# Fitting a nanobody to an acidic face of a BrnT toxin

The site on this bacterial BrnT family toxin sets aromatic side chains among many acidic ones. A binder has to cover the greasy rings while compensating nearby carboxylates and backbone groups for the water it displaces. All structures and binding changes described here are computed predictions, not measurements.

Target sequence: MIFEWDEEKNELNKSKHGISFEKATEVFDDPDRVEYFDELHSDEEDRWIVIGYAGDILFVVFTERESGNVTRLISARRATAYERREYYGNN

Starting nanobody: EVQLQASGGGLVQAGGSLRLSCAASGSIDKIYFMAWYRQSPGKERELVAKSASTYTRYADSVKGRFTISNDAAKNTVDLQMNSLKPEDTAVYYCNAQARLRGPRGRVPESVWGQGTQVTVSS

Backbone model:
């Protein structure tokens, strides 16, 4: 899996949330991660969400580029208590 | 398992029309979107049109000539291709991003149909 991002957004994300996009990529190695489509996004690209482990349970927003060959990170933060329910499978 | 069945290809004269259809079947919890891609010899597969519940997208080269439509109740997507040009000659593939039922449903899967040949003669 190939990752990319806007370096200015990575710096803002580190400043705002204390999480680098480099660290956030680790959620994609979590076999228990949950991914879903973010139907409410406002730009022209498909936006996806992954909830997965990278030192803590993170909420990571991404899009796919190059016909799905490249994963572009948009933001990363710690999951809220409500969002962690998706990760633990409280259905 | 999920299967996509595409149909409607063929040979047509330039300026003509064709309608492609694609149906998804199997153990599907949700389809996030369906799309048509195409691939000409020696080129990479490219997006032609995509339909989700909140938007549609078209490649610039087909805007105004092609129309994508879906029927969520039947899990089908169609591509109406009008004003066809020789440059539209390609194998057309339907694609779905779907969440499957059961333990495999945590991560959406990309499912592809078999290609259907569209040939536009001058």
């Amino acid at each position: 899996m190939i990752f990319e991002w806007d370096e200015e957004k990575n710096e803002l994300n580190k400043s705002k949330h204390g999480i680098s996009f480099e660290k956030a990529t680790e959620v994609f190695d979590d076999p228990d991660r949950v991914e879903y489509f973010d139907e409410l996004h406002s730009d022209e690209e498909d936006r996806w969400i992954v909830i997965g482990y990278a030192g803590d349970i993170l909420f990571v927003v991404f899009t796919e580029r190059e016909s799905g060959n490249v994963t572009r990170l948009i933001s990363a933060r710690r999951a809220t208590a409500y969002e962690r329910r998706e990760y633990y499978g409280n259905n | 398992e999920v299967q996509l069945q595409a149909s409607g290809g063929g040979l047509v004269q330039a300026g003509g029309s064709l309608r492609l259809s694609c149906a998804a079947s199997g153990s599907i919890d949700k389809i996030y979107f369906m799309a048509w891609y195409r691939q000409s010899p020696g080129k990479e597969r490219e997006l032609v049109a995509k339909s989700a519940s909140t938007y549609t997208r078209y490649a610039d080269s087909v805007k105004g000539r092609f129309t994508i439509s879906n029927d969520a109740a039947k899990n089908t997507v169609d591509l109406q291709m009008n004003s066809l040009k020789p440059e539209d000659t390609a194998v057309y593939y339907c694609n779905a991003q779907a969440r499957l039922r059961g333990p495999r449903g945590r991560v959406p899967e990309s499912v592809w149909g078999q290609g259907t040949q569209v040939t536009v003669s001058s």

Numbering runs sequentially along each chain, without an antibody scheme. Initially, the binder's CDR1 loop covers target Phe37 and Trp48, CDR2 meets target Asp46, and CDR3 follows the target strand carrying Val34 and Glu35. Each variant is built on the current lead, the best design so far.

## The target strand and its aromatic neighbours

The p.Arg106Lys variant is predicted to perform far worse than the starting nanobody. In CDR3, Arg106 rests against target Val34 and hydrogen-bonds to the backbone of target Asp32, Glu35 and Tyr87. With lysine, the binder cannot be placed reliably. Charge is conserved, so arginine's reach and broad hydrogen-bonding head probably matter.

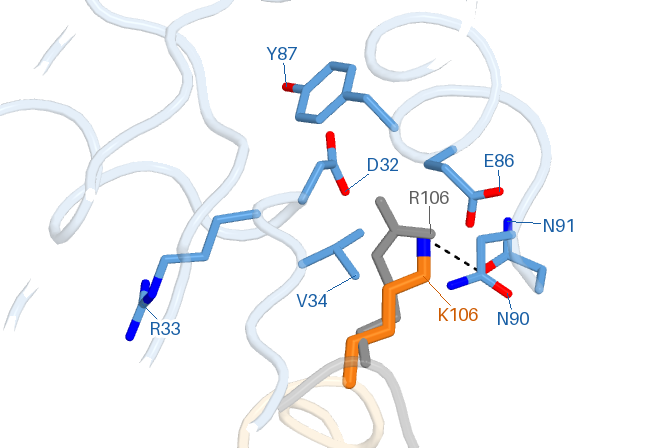
The p.Arg106Lys swap, with the old side chain gray, the new one orange, and target residues including Asp32, Val34 and Tyr87 blue. Each close-up shows one of several predicted models, with close polar atoms joined by dashes; the text goes by what most predictions agree on, which may be fewer bonds.

The p.Phe33Tyr + p.Tyr55Phe + p.Leu100Val + p.Pro108Arg form is modelled to grip more tightly and becomes the current lead. Binder Tyr33 adds a hydrogen bond to target Asp46, while binder Phe55 and Arg57 lose their links to it. In CDR3, Arg108 gains a salt bridge to target Glu64, Arg99 now engages the strand, and position 100 remains free. The new polar pairings plausibly help, but no swap can be credited alone.

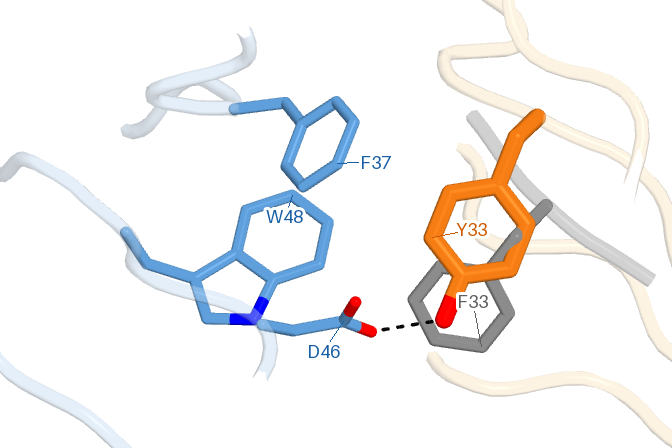
The p.Phe33Tyr swap beside target Phe37, Asp46 and Trp48.

For p.Arg57Ser + p.Arg104Gly, predicted binding heads sharply downward. CDR2's Arg57 only grazes target Asp43 and Glu44, and serine makes no lasting contact. CDR3's position 104 keeps its backbone hydrogen bond to target Arg33. These contacts do not explain the drop, though removing positive charge may weaken attraction to an acidic target.

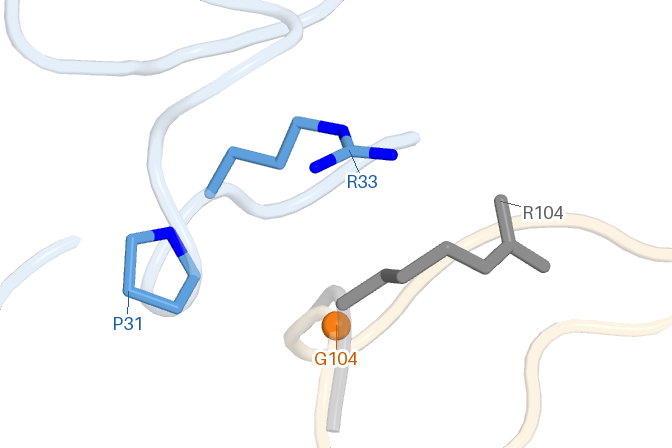
The p.Arg104Gly swap near target Pro31 and Arg33.

If you make p.Phe55Tyr + p.Arg108Lys, computed binding goes up, and both swaps are carried forward. Binder Lys108 keeps the salt bridge to target Glu64 and now also nestles against that residue and target Phe62. Binder Tyr55 stays on target Glu39 but leaves target Phe37. The slimmer lysine may fit well here, although its contribution is not isolated.

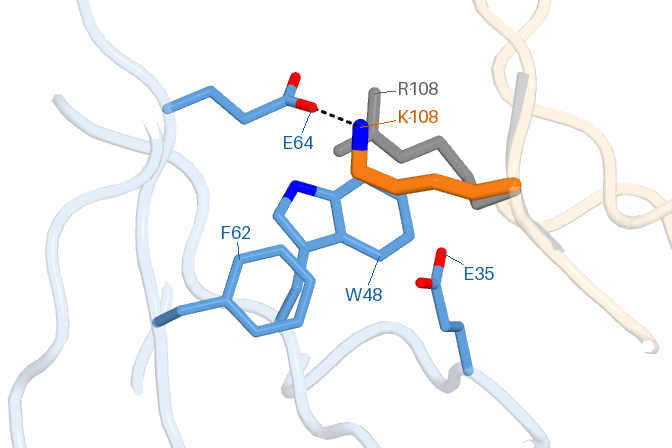
The p.Arg108Lys swap among target Glu35, Trp48, Phe62 and Glu64.

The p.Arg104Ile + p.Gly105Asp variant is expected to perform far worse than the current lead. In the lead, these CDR3 residues use their backbones to hydrogen-bond with target Arg33 and Pro31. The variant has no dependable placement. Aspartate may restrict the loop's shape, and it would bring negative charge toward target Asp30 and Asp32.

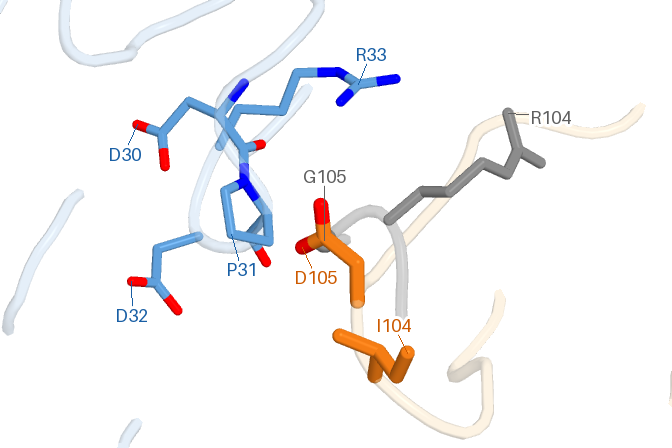
The p.Arg104Ile + p.Gly105Asp variant laid onto the earlier pose, beside target Asp30 through Arg33.

## The aromatic patch and its acidic rim

The p.Tyr32Phe form is predicted to grip more tightly and becomes the current lead. This CDR1 ring still lies against target Tyr36, Phe37 and Trp48, but loses its hydrogen bond to the backbone of target Glu35. Here the gain belongs to a single swap. A likely reading is that burying the hydroxyl costs more in lost hydration than its bond repays.

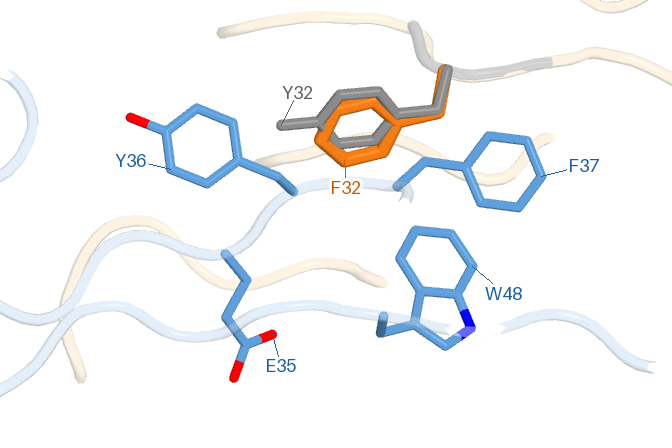
The p.Tyr32Phe swap beside target Glu35, Tyr36, Phe37 and Trp48.

For p.Thr56Asn + p.Lys108Arg, modelled binding shows no clear shift, so the lead stands. Neither residue at CDR2's position 56 holds onto the target. Binder Arg108 preserves the contacts with target Glu35 and Trp48 and the salt bridge to target Glu64, suggesting that either positive side chain can serve.

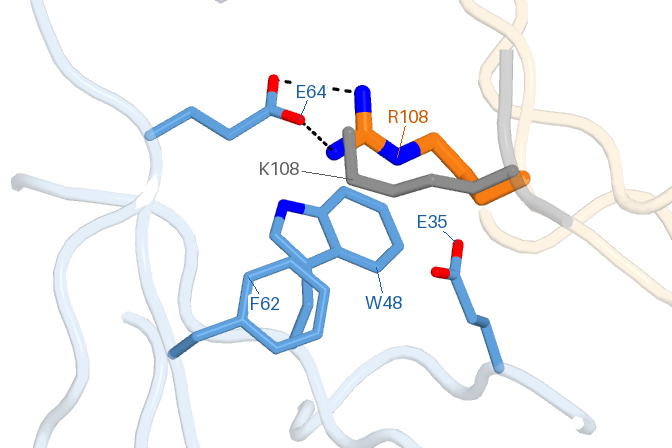
The p.Lys108Arg swap among target Glu35, Trp48, Phe62 and Glu64.

If you make p.Tyr55Phe, predicted binding stays about level, and the lead keeps tyrosine. Either CDR2 ring leans on target Glu39, and phenylalanine also reaches target Phe37. The hydroxyl appears to offer little net benefit in this setting.

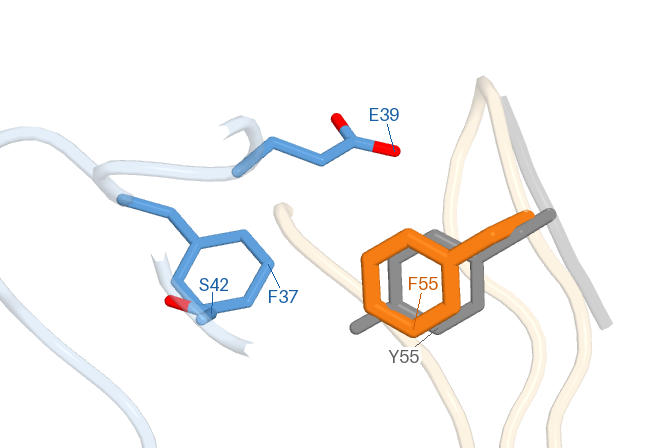
The p.Tyr55Phe swap near target Phe37, Glu39 and Ser42.

The p.Tyr33Phe + p.Gly105Thr variant is computed to perform far worse than the current lead. Binder Phe33 gains contact with target Trp48 but cannot hydrogen-bond to target Asp46. In CDR3, Thr105 loses glycine's backbone bond to target Pro31, and neighbouring Arg104 loses its bond to target Arg33. Either swap, or both, could be responsible.

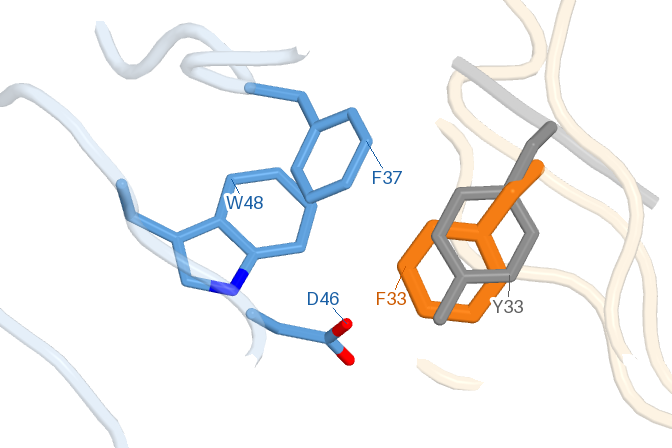
The p.Tyr33Phe swap beside target Phe37, Asp46 and Trp48.

The p.Tyr55Asn form is predicted to grip less tightly. Asparagine replaces the ring's contact on target Glu39 with a backbone hydrogen bond. Meanwhile, binder Ser53 loses its backbone bond to that glutamate, and binder Thr54 no longer presses against it. Since phenylalanine is tolerated, the ring itself probably helps seat CDR2.

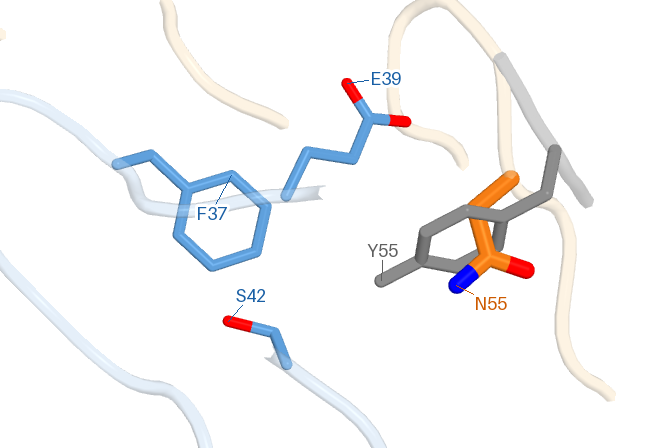
The p.Tyr55Asn swap near target Phe37, Glu39 and Ser42.

## The CDR3 turn and the surrounding loops

For p.Tyr33Phe + p.Tyr55Met + p.Arg99Ser + p.Gly105Phe, the predicted direction is steeply downward. In the lead, these binder positions engage target Asp46, Glu39, Glu35 and Pro31, respectively. The variant yields no trustworthy arrangement, and with all three binding loops altered, the loss cannot be traced to one swap.

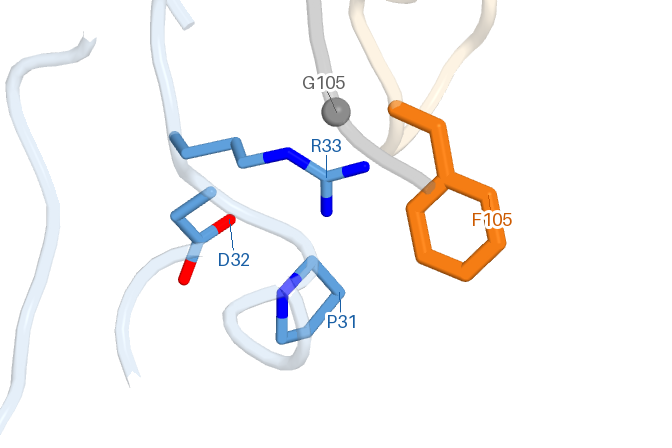
The p.Gly105Phe swap laid onto the earlier pose, beside target Pro31, Asp32 and Arg33.

If you make p.Gly105Trp + p.Lys108Arg, expected binding falls a long way. Binder Arg108 keeps lysine's main contacts, but Trp105 loses the backbone bond to target Pro31 and merely brushes target Asn90 and Asn91. Binder Arg104 and Arg106 also lose their backbone bonds to target Arg33. Because arginine is tolerated at 108 elsewhere, the likelier cause is tryptophan displacing the turn.

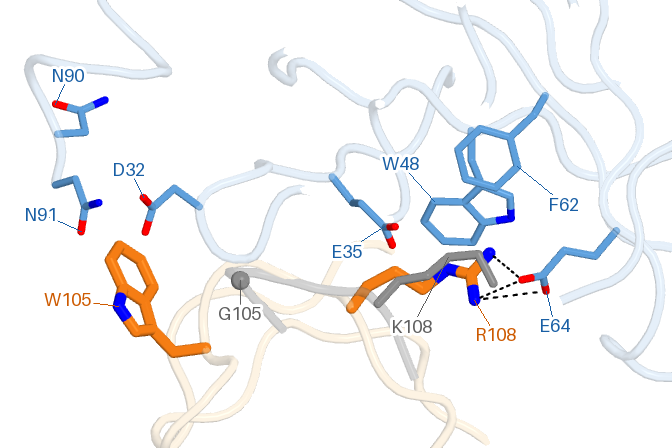
The p.Gly105Trp + p.Lys108Arg swaps with target residues including Trp48, Glu64, Asn90 and Asn91.

The p.Phe32Tyr + p.Lys50Ile + p.Ser53Ala + p.Arg57His variant is modelled to perform far worse than the current lead. CDR2 loses the salt bridges from Lys50 to target Asp46 and from Arg57 to target Asp43, along with Ser53's hydrogen bonding to target Glu39. The binder sits differently, with its Tyr32 meeting target Glu86. CDR2's polar contacts may therefore help set the orientation.

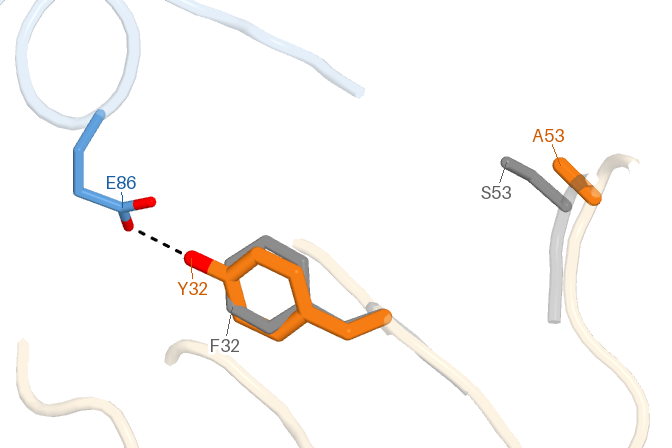
The p.Phe32Tyr + p.Ser53Ala swaps with target Glu86, the old binder laid onto the new pose.

The p.Arg101Val form is expected to hold the target less tightly. CDR3's Arg101 hydrogen-bonds to the backbone of target Asn90, whereas valine finds no stable partner. The salt bridge from binder Arg57 to target Asp43 also disappears. Valine presumably lacks the length and polarity that this position uses.

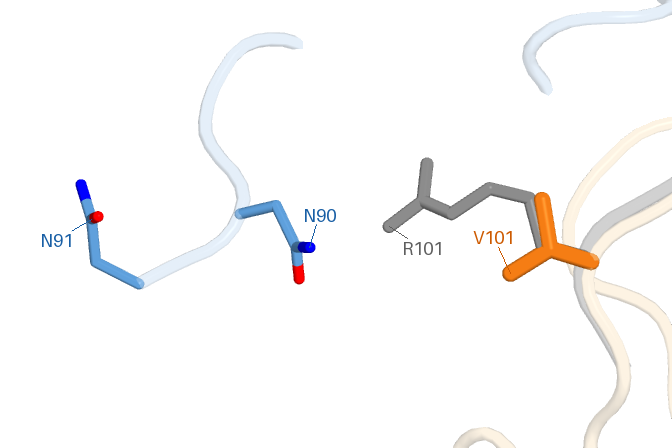
The p.Arg101Val swap near target Asn90 and Asn91.

For p.Phe32Leu + p.Tyr55Leu + p.Arg99Val + p.Arg104Gly, computed binding moves far downward. The swaps remove rings facing the target's aromatic patch and Glu39, plus arginines lying along target Arg33 through Glu35. No credible complex emerges, so lost ring contact and lost charge remain only possible explanations.

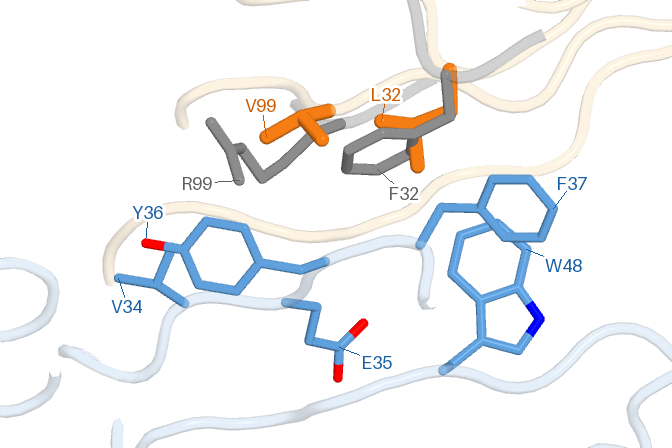
The p.Phe32Leu + p.Arg99Val swaps laid onto the earlier pose, beside target Val34 through Phe37 and Trp48.

If you make p.Ser53Thr + p.Arg106Leu, predicted binding drops sharply. Binder Thr53 keeps the backbone bond to target Glu39 but loses the side-chain bond. Binder Leu106 only skims target Arg33, giving up arginine's backbone pairing with target Arg33 and Glu35 and its contact with target Val34. Together with the lysine result, this points toward position 106, although threonine may contribute.

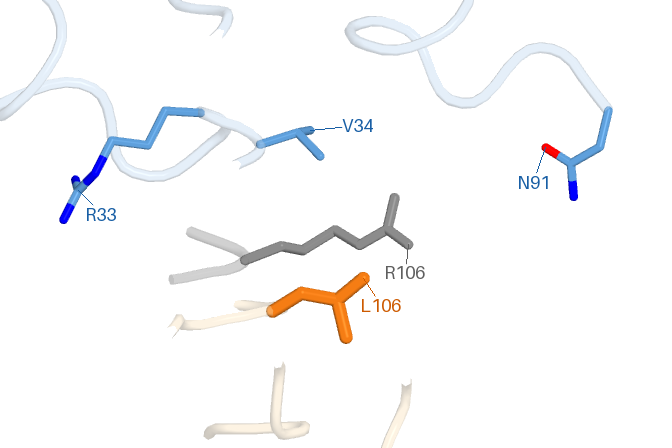
The p.Arg106Leu swap near target Arg33, Val34 and Asn91.

## The whole interface

The best design overall carries p.Tyr32Phe + p.Phe33Tyr + p.Leu100Val + p.Pro108Lys. It is predicted to bind far better than the starting nanobody, with moderate confidence in the modelled interface.

Final sequence: EVQLQASGGGLVQAGGSLRLSCAASGSIDKIFYMAWYRQSPGKERELVAKSASTYTRYADSVKGRFTISNDAAKNTVDLQMNSLKPEDTAVYYCNAQARVRGPRGRVKESVWGQGTQVTVSS

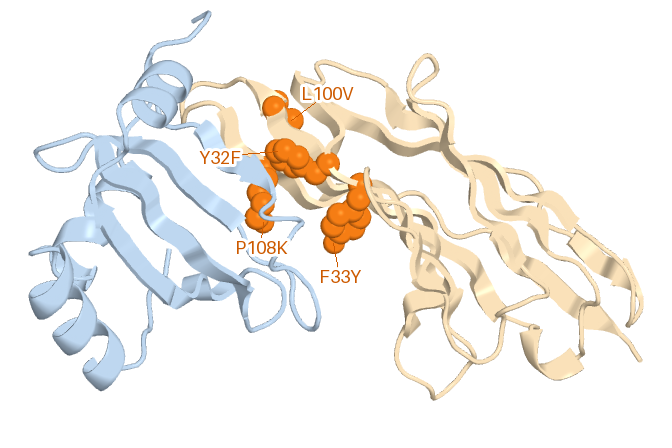
The final complex, with the target pale blue, the binder pale orange, and side chains that differ from the start as orange spheres.

In the binder's CDR1, the predictions favor phenylalanine at 32 against target Tyr36, Phe37 and Trp48. They also lean toward tyrosine at 33 for hydrogen bonding to target Asp46, though that swap is never tested alone. In CDR2, they favor either Tyr or Phe at 55 over target Glu39. Evidence from combined swaps supports keeping binder Lys50, Ser53 and Arg57 as positive or polar partners for the acidic rim.

In CDR3, the favored pattern is Gly105 and Arg106 pairing with the target backbone, Arg99 and Arg101 reaching the backbone of target Glu35 and Asn90, and lysine or arginine at 108 facing target Glu64. Binder Val100 has no evident role. The predictions argue against adding a side chain at 105, replacing Arg106, removing the interface rings or stripping positive charge from the loops that meet this acidic surface.